The target is a tetratricopeptide repeat protein from Rothia.

Target sequence: MAEPNKPLEQMSAQERYNLGMSYFEEDRFDKAIKTWSTIRREEVDSKTYAWAQYNLGLAYDESGEIEQAITAWSRVHHNDDPKAYAWAQLNIGAAYYAQEDWEQAIAAWSNITRDDDPEAYARAQYNLGNTYKDQGNPKQAIKTWSNITRDDDPEAYARAQ

Starting minibinder: MSEEDKRKLAEIEAFFEENPDATAADAEAYLHKHLGPLDYEGQRVLRRIVRKQTGEKFIAFFV

The two are predicted to dock like this:
Amino acid sequence: MAEPNKPLEQMSAQERYNLGMSYFEEDRFDKAIKTWSTIRREEVDSKTYAWAQYNLGLAYDESGEIEQAITAWSRVHHNDDPKAYAWAQLNIGAAYYAQEDWEQAIAAWSNITRDDDPEAYARAQYNLGNTYKDQGNPKQAIKTWSNITRDDDPEAYARAQ
Amino acid sequence: MSEEDKRKLAEIEAFFEENPDATAADAEAYLHKHLGPLDYEGQRVLRRIVRKQTGEKFIAFFV
């Protein structure tokens, strides 16, 4: 995408959201970060804010800035949008897991309920089970995997079997 | 990123070339069934490949 034809401060928050998506889709993560960082909670509805912060976290993660990714994903609150919250928590857990912070990974994935999003829930339960197995607790792992149903996520269900 | 993960990701790209209508779920199943898990950096690259190929915004993090 070409550069925008007006400065960010003259764009609406929705225009800045869309511009950030264009930058992100072109792998211009530093510009996506700069753009999405300008969006304040009060400028947009809660769903748009949640997905802006989720995407901002993805852009930070793509740039290798994992702590800033976790911070952005943590700005997504359950009441903003339960689905965005669930996927933000899923990514937070994965980031902590990669850092071998098992307690924080477990905490993040445990925040996700089936009602928030069945697919994210199933993936979180699968990851929790694997984490319990790696900690030498195979009974808890099996119990955790047993929470997953085929309707939640067929792939997660298949992996858990 | 490990050489093993680079090989797995190349095979995922080849999978999409052979199956241009494949979904994110199809790619995840192929990875699990035939290639095995990716480390975090590999999963980040997979997320990018799948997004480019399918438009899917919700990418799995299986650990």
């Amino acid at each position: 995408m070409a550069e925008p034809n007006k400065p960010l401060e003259q764009m609406s928050a929705q225009e800045r959201y869309n511009l950030g998506m264009s930058y992100f889709e072109e792998d211009r993560f530093d510009k996506a970060i700069k753009t999405w960082s300008t969006i304040r909670r009060e400028e947009v509805d809660s769903k748009t804010y949640a997905w802006a912060q989720y995407n901002l976290g993805l852009a930070y993660d793509e740039s290798g800035e994992i702590e800033q990714a976790i911070t952005a994903w943590s700005r997504v609150h359950h009441n903003d949008d339960p689905k965005a919250y669930a996927w933000a928590q899923l990514n937070i857990g994965a980031a902590y897991y990669a850092q071998e912070d098992w307690e924080q990974a477990i905490a993040a994935w445990s925040n996700i309920t089936r009602d928030d999003d069945p697919e994210a829930y199933a993936r979180a339960q699968y990851n929790l089970g694997n984490t319990y197995k790696d900690q030498g607790n195979p009974k808890q792992a099996i119990k955790t995997w047993s929470n997953i149903t085929r309707d939640d996520d067929p792939e997660a269900y298949a992996r858990a079997q | 990123m490990s050489e093993e993960d680079k090989r797995k990701l190349a095979e995922i790209e080849a999978f999409f070339e052979e199956n241009p209508d494949a979904t994110a779920a199809d790619a995840e199943a192929y990875l699990h069934k035939h290639l095995g898990p990716l480390d975090y950096e590999g999963q980040r690259v997979l997320r990018r490949i799948v997004r480019k190929q399918t438009g899917e915004k919700f990418i799995a993090f299986f650990v």

All structures and outcomes described here are computed, and none has been measured in an experiment.

## Variant 1: position 60

Swapping A to D at position 60 of the binder weakens predicted binding. The alanine, in the binder's C-terminal loop, only grazes the target's W87 and R123, whereas the aspartate forms a backbone hydrogen bond with R123. The cost of stripping water from a charged group may outweigh that bond. The starting sequence remains the best design so far.

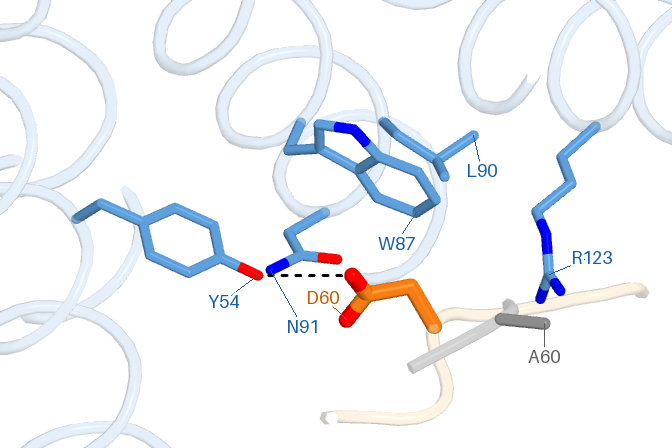
A to D at position 60 near the target's W87 and R123, with the old side chain in gray, the new one in orange and target residues in blue. These views use one predicted model apiece and draw its polar contacts as dashes; the text follows the consensus of the predictions, so the two can differ.

## Variant 2: positions 40 and 61

This variant combines Y to F at position 40 with F to T at position 61, and predicted binding is weaker. In the binder's third helix, Y40 hydrogen bonds to the target's D61 and nestles against I66, A94, A95 and A98. Phenylalanine lacks the hydroxyl and touches only A98. In the loop, threonine preserves the contact with the target's A94 and the backbone hydrogen bond to N127. The losses point toward position 40, although either swap could be responsible. Both are dropped.

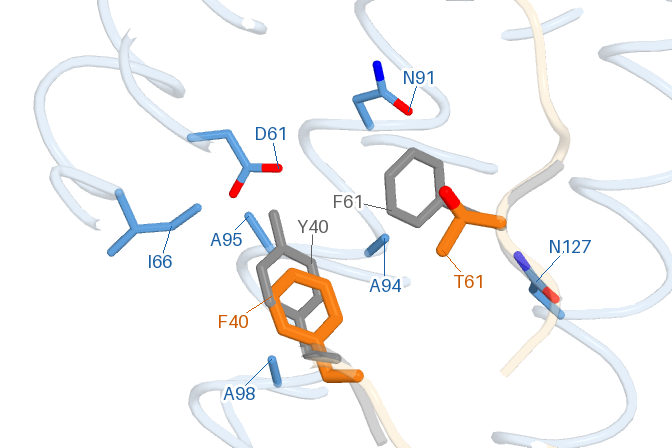
Y to F at position 40 and F to T at position 61, with the target's D61, I66, A94, A98 and N127.

## Variant 3: position 32

With H to F at position 32, predicted binding is essentially unchanged. Either ring lies against the target's R159 from the binder's second helix, so histidine's polar atoms seem dispensable here. The binder's F62 also loses touch with the target's E155. Histidine stays.

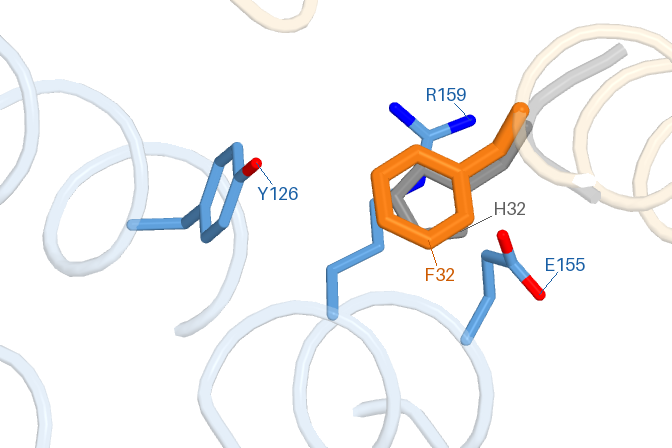
H to F at position 32 beside the target's R159.

## Variant 4: positions 47 and 58

Predicted binding falls when R to E at position 47 accompanies F to W at position 58. The binder's R47, in the third helix, rests on the target's L58 and forms salt bridges with D61 and E62. Glutamate makes no stable contact, and the binder's nearby R44, R51 and K52 each lose an interaction. In the loop, tryptophan adds the target's Y54 to the existing contacts with W51, K83 and W87. Placing a negative charge opposite an acidic patch is the likelier culprit, but the swaps are not separated, and neither is kept.

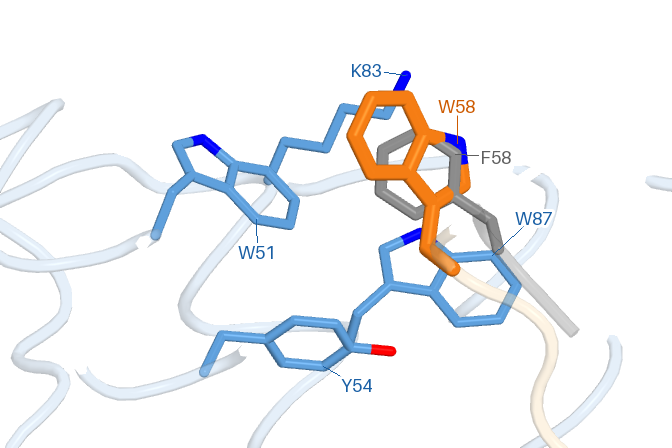
F to W at position 58 among the target's W51, Y54, K83 and W87.

## Variant 5: positions 29 and 48

Pairing A to N at position 29 with R to K at position 48 gives weaker predicted binding. In the second helix, asparagine turns a glancing contact with the target's E155 into a backbone hydrogen bond, but the binder's E28 now lies near that same acidic residue. In the third helix, lysine trades arginine's salt bridge with the target's E62 for one with D27. Repulsion between the glutamates may contribute to the decline. The starting sequence stands.

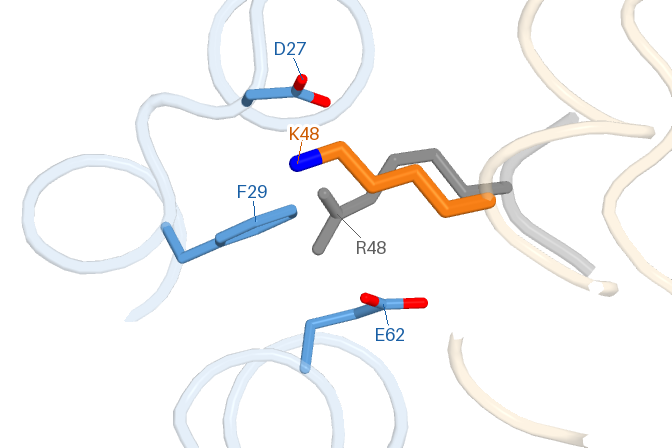
R to K at position 48 with the target's D27, F29 and E62.

## Variant 6: positions 59 and 62

Together, I to V at position 59 and F to W at position 62 strengthen predicted binding. Both lie in the loop. Isoleucine skims the target's W87 and R123, and valine only R123. Tryptophan meets the same target residues as phenylalanine: R123, Y126, E155, A156 and R159. Its broader ring may cover these arginine and aromatic surfaces more fully, though the gain belongs to the pair of swaps. This becomes the best design so far.

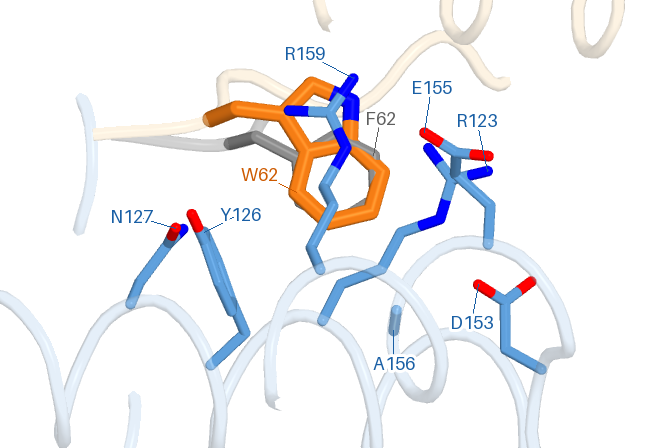
F to W at position 62 among the target's R123, Y126, E155, A156 and R159.

## Variant 7: position 48

Predicted binding strengthens again with R to F at position 48. In the best design so far, the arginine touches the target's F29 and pairs with E62. Phenylalanine gives up the salt bridge and lies against D27 and F29. That bridge appears dispensable, perhaps because the binder's R47 already engages E62. The swap is carried forward.

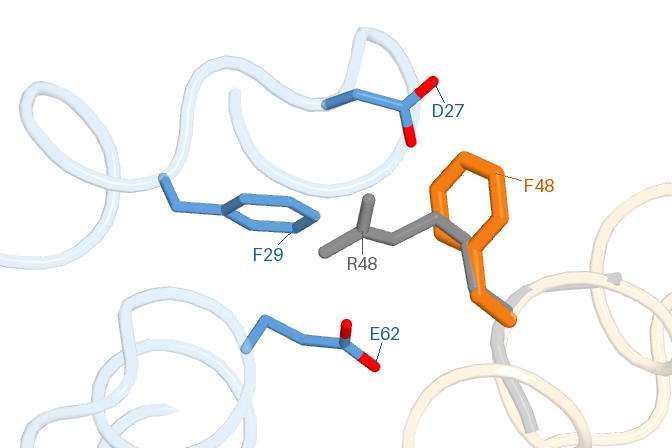
R to F at position 48 with the target's D27, F29 and E62.

## Variant 8: position 40

The swap of Y to R at position 40 makes predicted binding far weaker. Tyrosine bonds to the target's D61 while its ring sits among I66, A94, A95 and A98. With arginine, the binder cannot be placed reliably, so its contacts are unknown. This largely nonpolar pocket probably accommodates a charge poorly, despite the nearby aspartate. Tyrosine is retained.

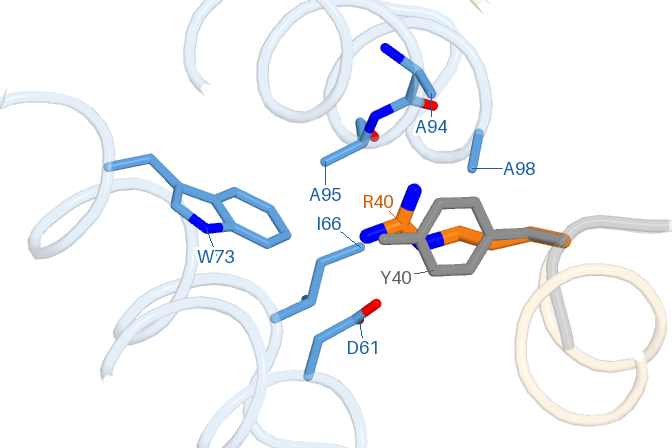
Y to R at position 40, laid onto the earlier design's pose, with the target's D61, I66, A94, A95 and A98.

## Variant 9: position 58

Changing F to N at position 58 yields stronger predicted binding. Phenylalanine touches the target's W51, Y54, K83 and W87. The smaller asparagine keeps only Y54 and W87, but adds a hydrogen bond to Y54. A well-placed polar group may therefore be worth more here than broad aromatic contact. N58 joins the best design so far.

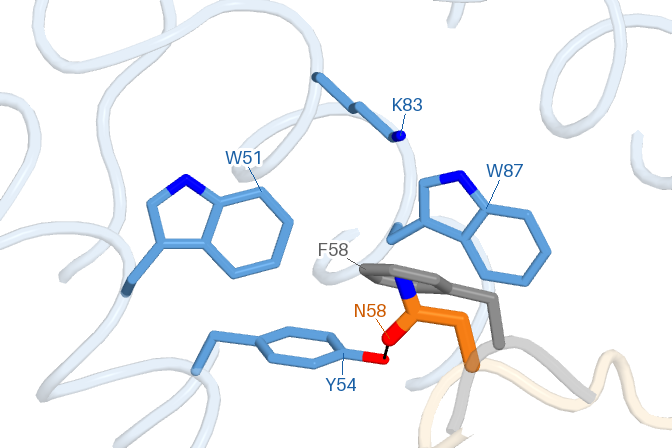
F to N at position 58 with the target's W51, Y54, K83 and W87.

## Variant 10: position 61

Predicted binding is weaker after F to Y at position 61. Both rings contact the target's A94, and the backbone hydrogen bond to N127 persists. Tyrosine even adds a hydrogen bond to the target's D61, so the contacts do not explain the decline. The hydroxyl may be costly to bury. Phenylalanine stays.

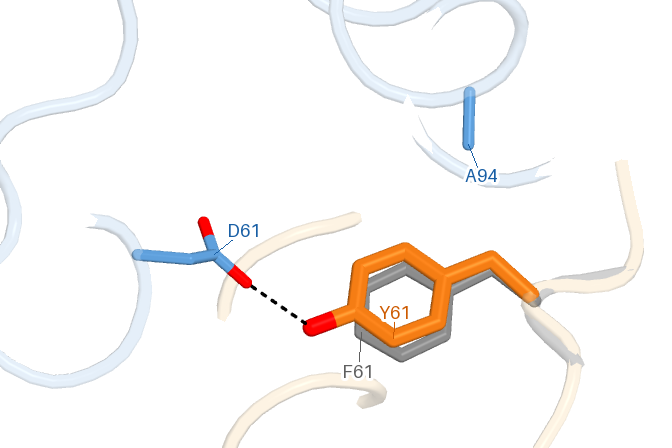
F to Y at position 61 beside the target's D61 and A94.

## Variant 11: positions 48 and 63

Combining F to R at position 48 with V to F at position 63 leaves predicted binding about level. Arginine exchanges contact with the target's D27 for the salt bridge to E62. At the binder's terminus, phenylalanine keeps valine's contacts with the target's Y97, W109 and N127 and reaches A94, but loses the backbone hydrogen bond to N130. The binder's K57 also gains contact with the target's M21. Since arginine fared less well than phenylalanine at position 48 before, opposing effects may cancel. Neither swap is adopted.

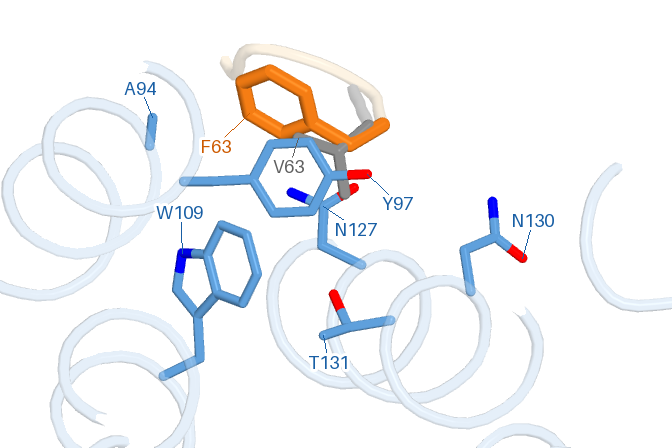
V to F at position 63 among the target's A94, Y97, W109, N127 and N130.

## Variant 12: positions 57 and 61

With K to R at position 57 and F to Y at position 61, predicted binding drops sharply. In the loop, arginine lies against the target's F24 and L58 just as lysine does. Tyrosine keeps the A94 and N127 interactions, this time without bonding to D61, and the binder's A60 loses contact with the target's W87. These modest changes do not account for so large a fall. Tyrosine is unfavorable alone and arginine may add to the cost, so both are discarded.

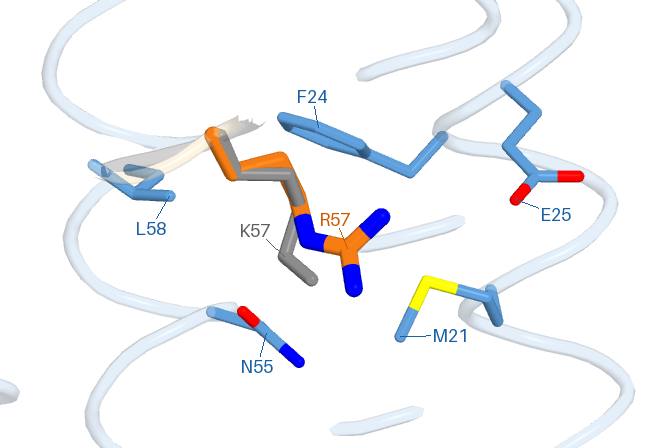
K to R at position 57 near the target's F24 and L58.

## Variant 13: position 48

Replacing F with N at position 48 makes little difference to predicted binding. Asparagine hydrogen bonds to the target's E62 instead of touching D27, while the binder's K52 loses its hydrogen bond to the backbone of the target's E25. The position evidently does not require a ring, and the earlier gain may owe something to removing the arginine. F48 remains.

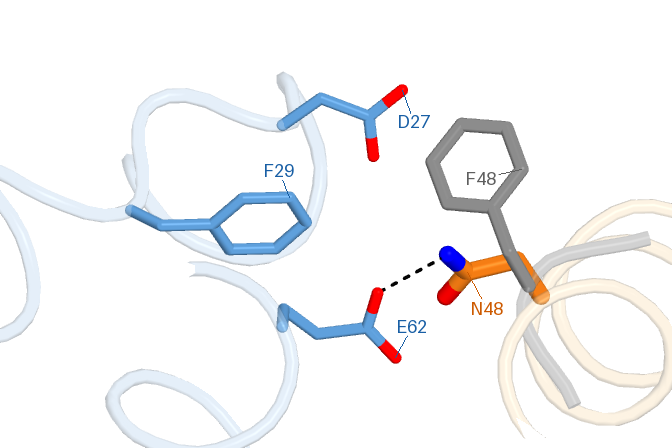
F to N at position 48 with the target's D27, F29 and E62.

## Variant 14: position 31

Predicted binding holds steady with L to Q at position 31. The leucine, in the second helix, has no lasting contact with the target, whereas glutamine hydrogen bonds to R159. Such a bond may simply replace one to water. The swap is not kept.

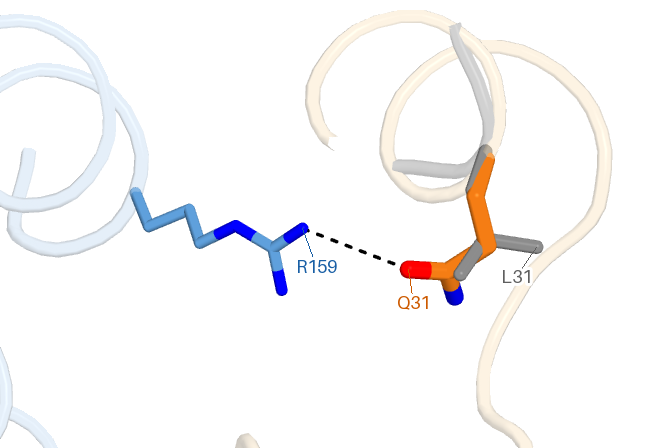
L to Q at position 31 beside the target's R159.

## Variant 15: positions 48 and 61

F to R at position 48, together with F to Y at position 61, weakens predicted binding. Arginine again leaves the target's D27 for E62, and tyrosine preserves the A94 contact and the backbone bond to N127. The result agrees with the separate comparisons, which favor phenylalanine at each position. The best design so far is unchanged.

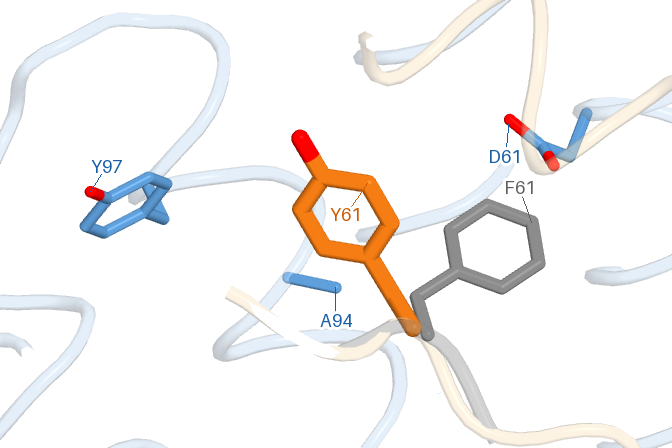
F to Y at position 61 with the target's D61, A94 and Y97.

## Variant 16: position 51

Predicted binding is much weaker with R to I at position 51. From the third helix, arginine both leans on the target's F24 and forms a salt bridge with D27. Isoleucine keeps only the F24 contact. Neighboring binder residues also shift: F48 meets the target's F24, K57 leaves F24 for M21 and a backbone bond with Y54, and K52 loses its bond to E25. The salt bridge plausibly holds this end of the helix in place. Arginine is retained.

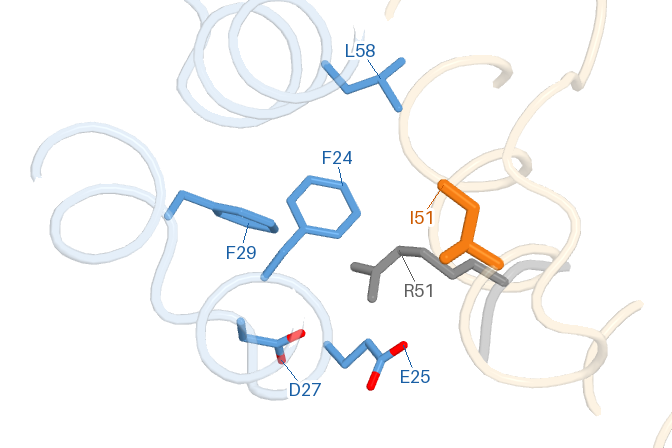
R to I at position 51 with the target's F24, E25 and D27.

## Variant 17: positions 48 and 62

The combination of F to R at position 48 and W to F at position 62 gives weaker predicted binding. Arginine returns to the target's E62, while phenylalanine touches the same residues as tryptophan, including R123, Y126 and R159. This fits a preference for the larger ring, but arginine alone could explain the loss. Neither swap is kept.

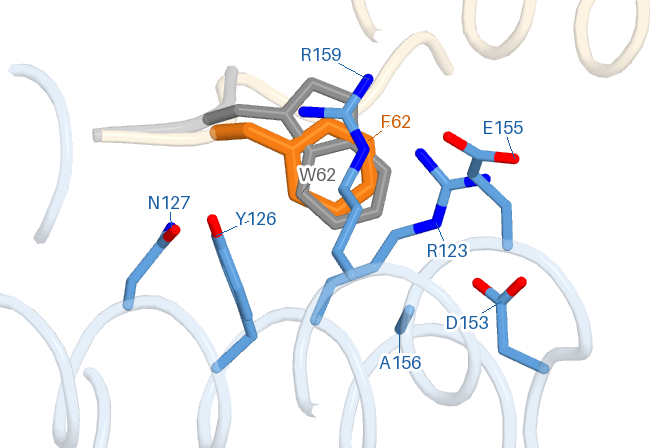
W to F at position 62 among the target's R123, Y126, E155, A156 and R159.

## The best design and what the target favors

Variant 9 is the best design overall. It carries F48, N58, V59 and W62, has a confidently modelled interface, and is predicted to bind far more strongly than the starting sequence.

Final sequence: MSEEDKRKLAEIEAFFEENPDATAADAEAYLHKHLGPLDYEGQRVLRFIVRKQTGEKNVAFWV

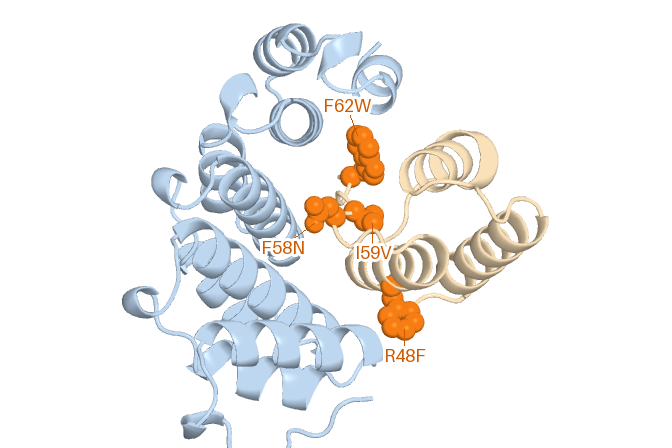
The final complex, with the target in pale blue, the binder in pale orange and the side chains that differ from the start as orange spheres.

The predictions favor a binder whose third helix offers tyrosine at position 40 to the pocket beside the target's D61, and positive side chains to the acidic surface. The binder's R51 pairs with the target's D27, and its R44 and R47 lie opposite D61 and E62. Position 48 does better with a neutral residue, either phenylalanine or asparagine, than with arginine.

In the loop, the predictions favor asparagine at position 58 to bond with the target's Y54, phenylalanine at 61 against A94, and probably tryptophan at 62 among R123, Y126 and R159. A nonpolar residue at 63 meets the target's Y97 and W109, while the loop's backbone bonds to N127.

The swaps to avoid are arginine at position 40, isoleucine at 51, aspartate at 60 and tyrosine at 61, and probably glutamate at 47 and arginine at 57. An added hydrogen bond is not enough in itself, since it accompanies stronger predicted binding at position 58, no change at 31, and weaker predicted binding at 60 and 61.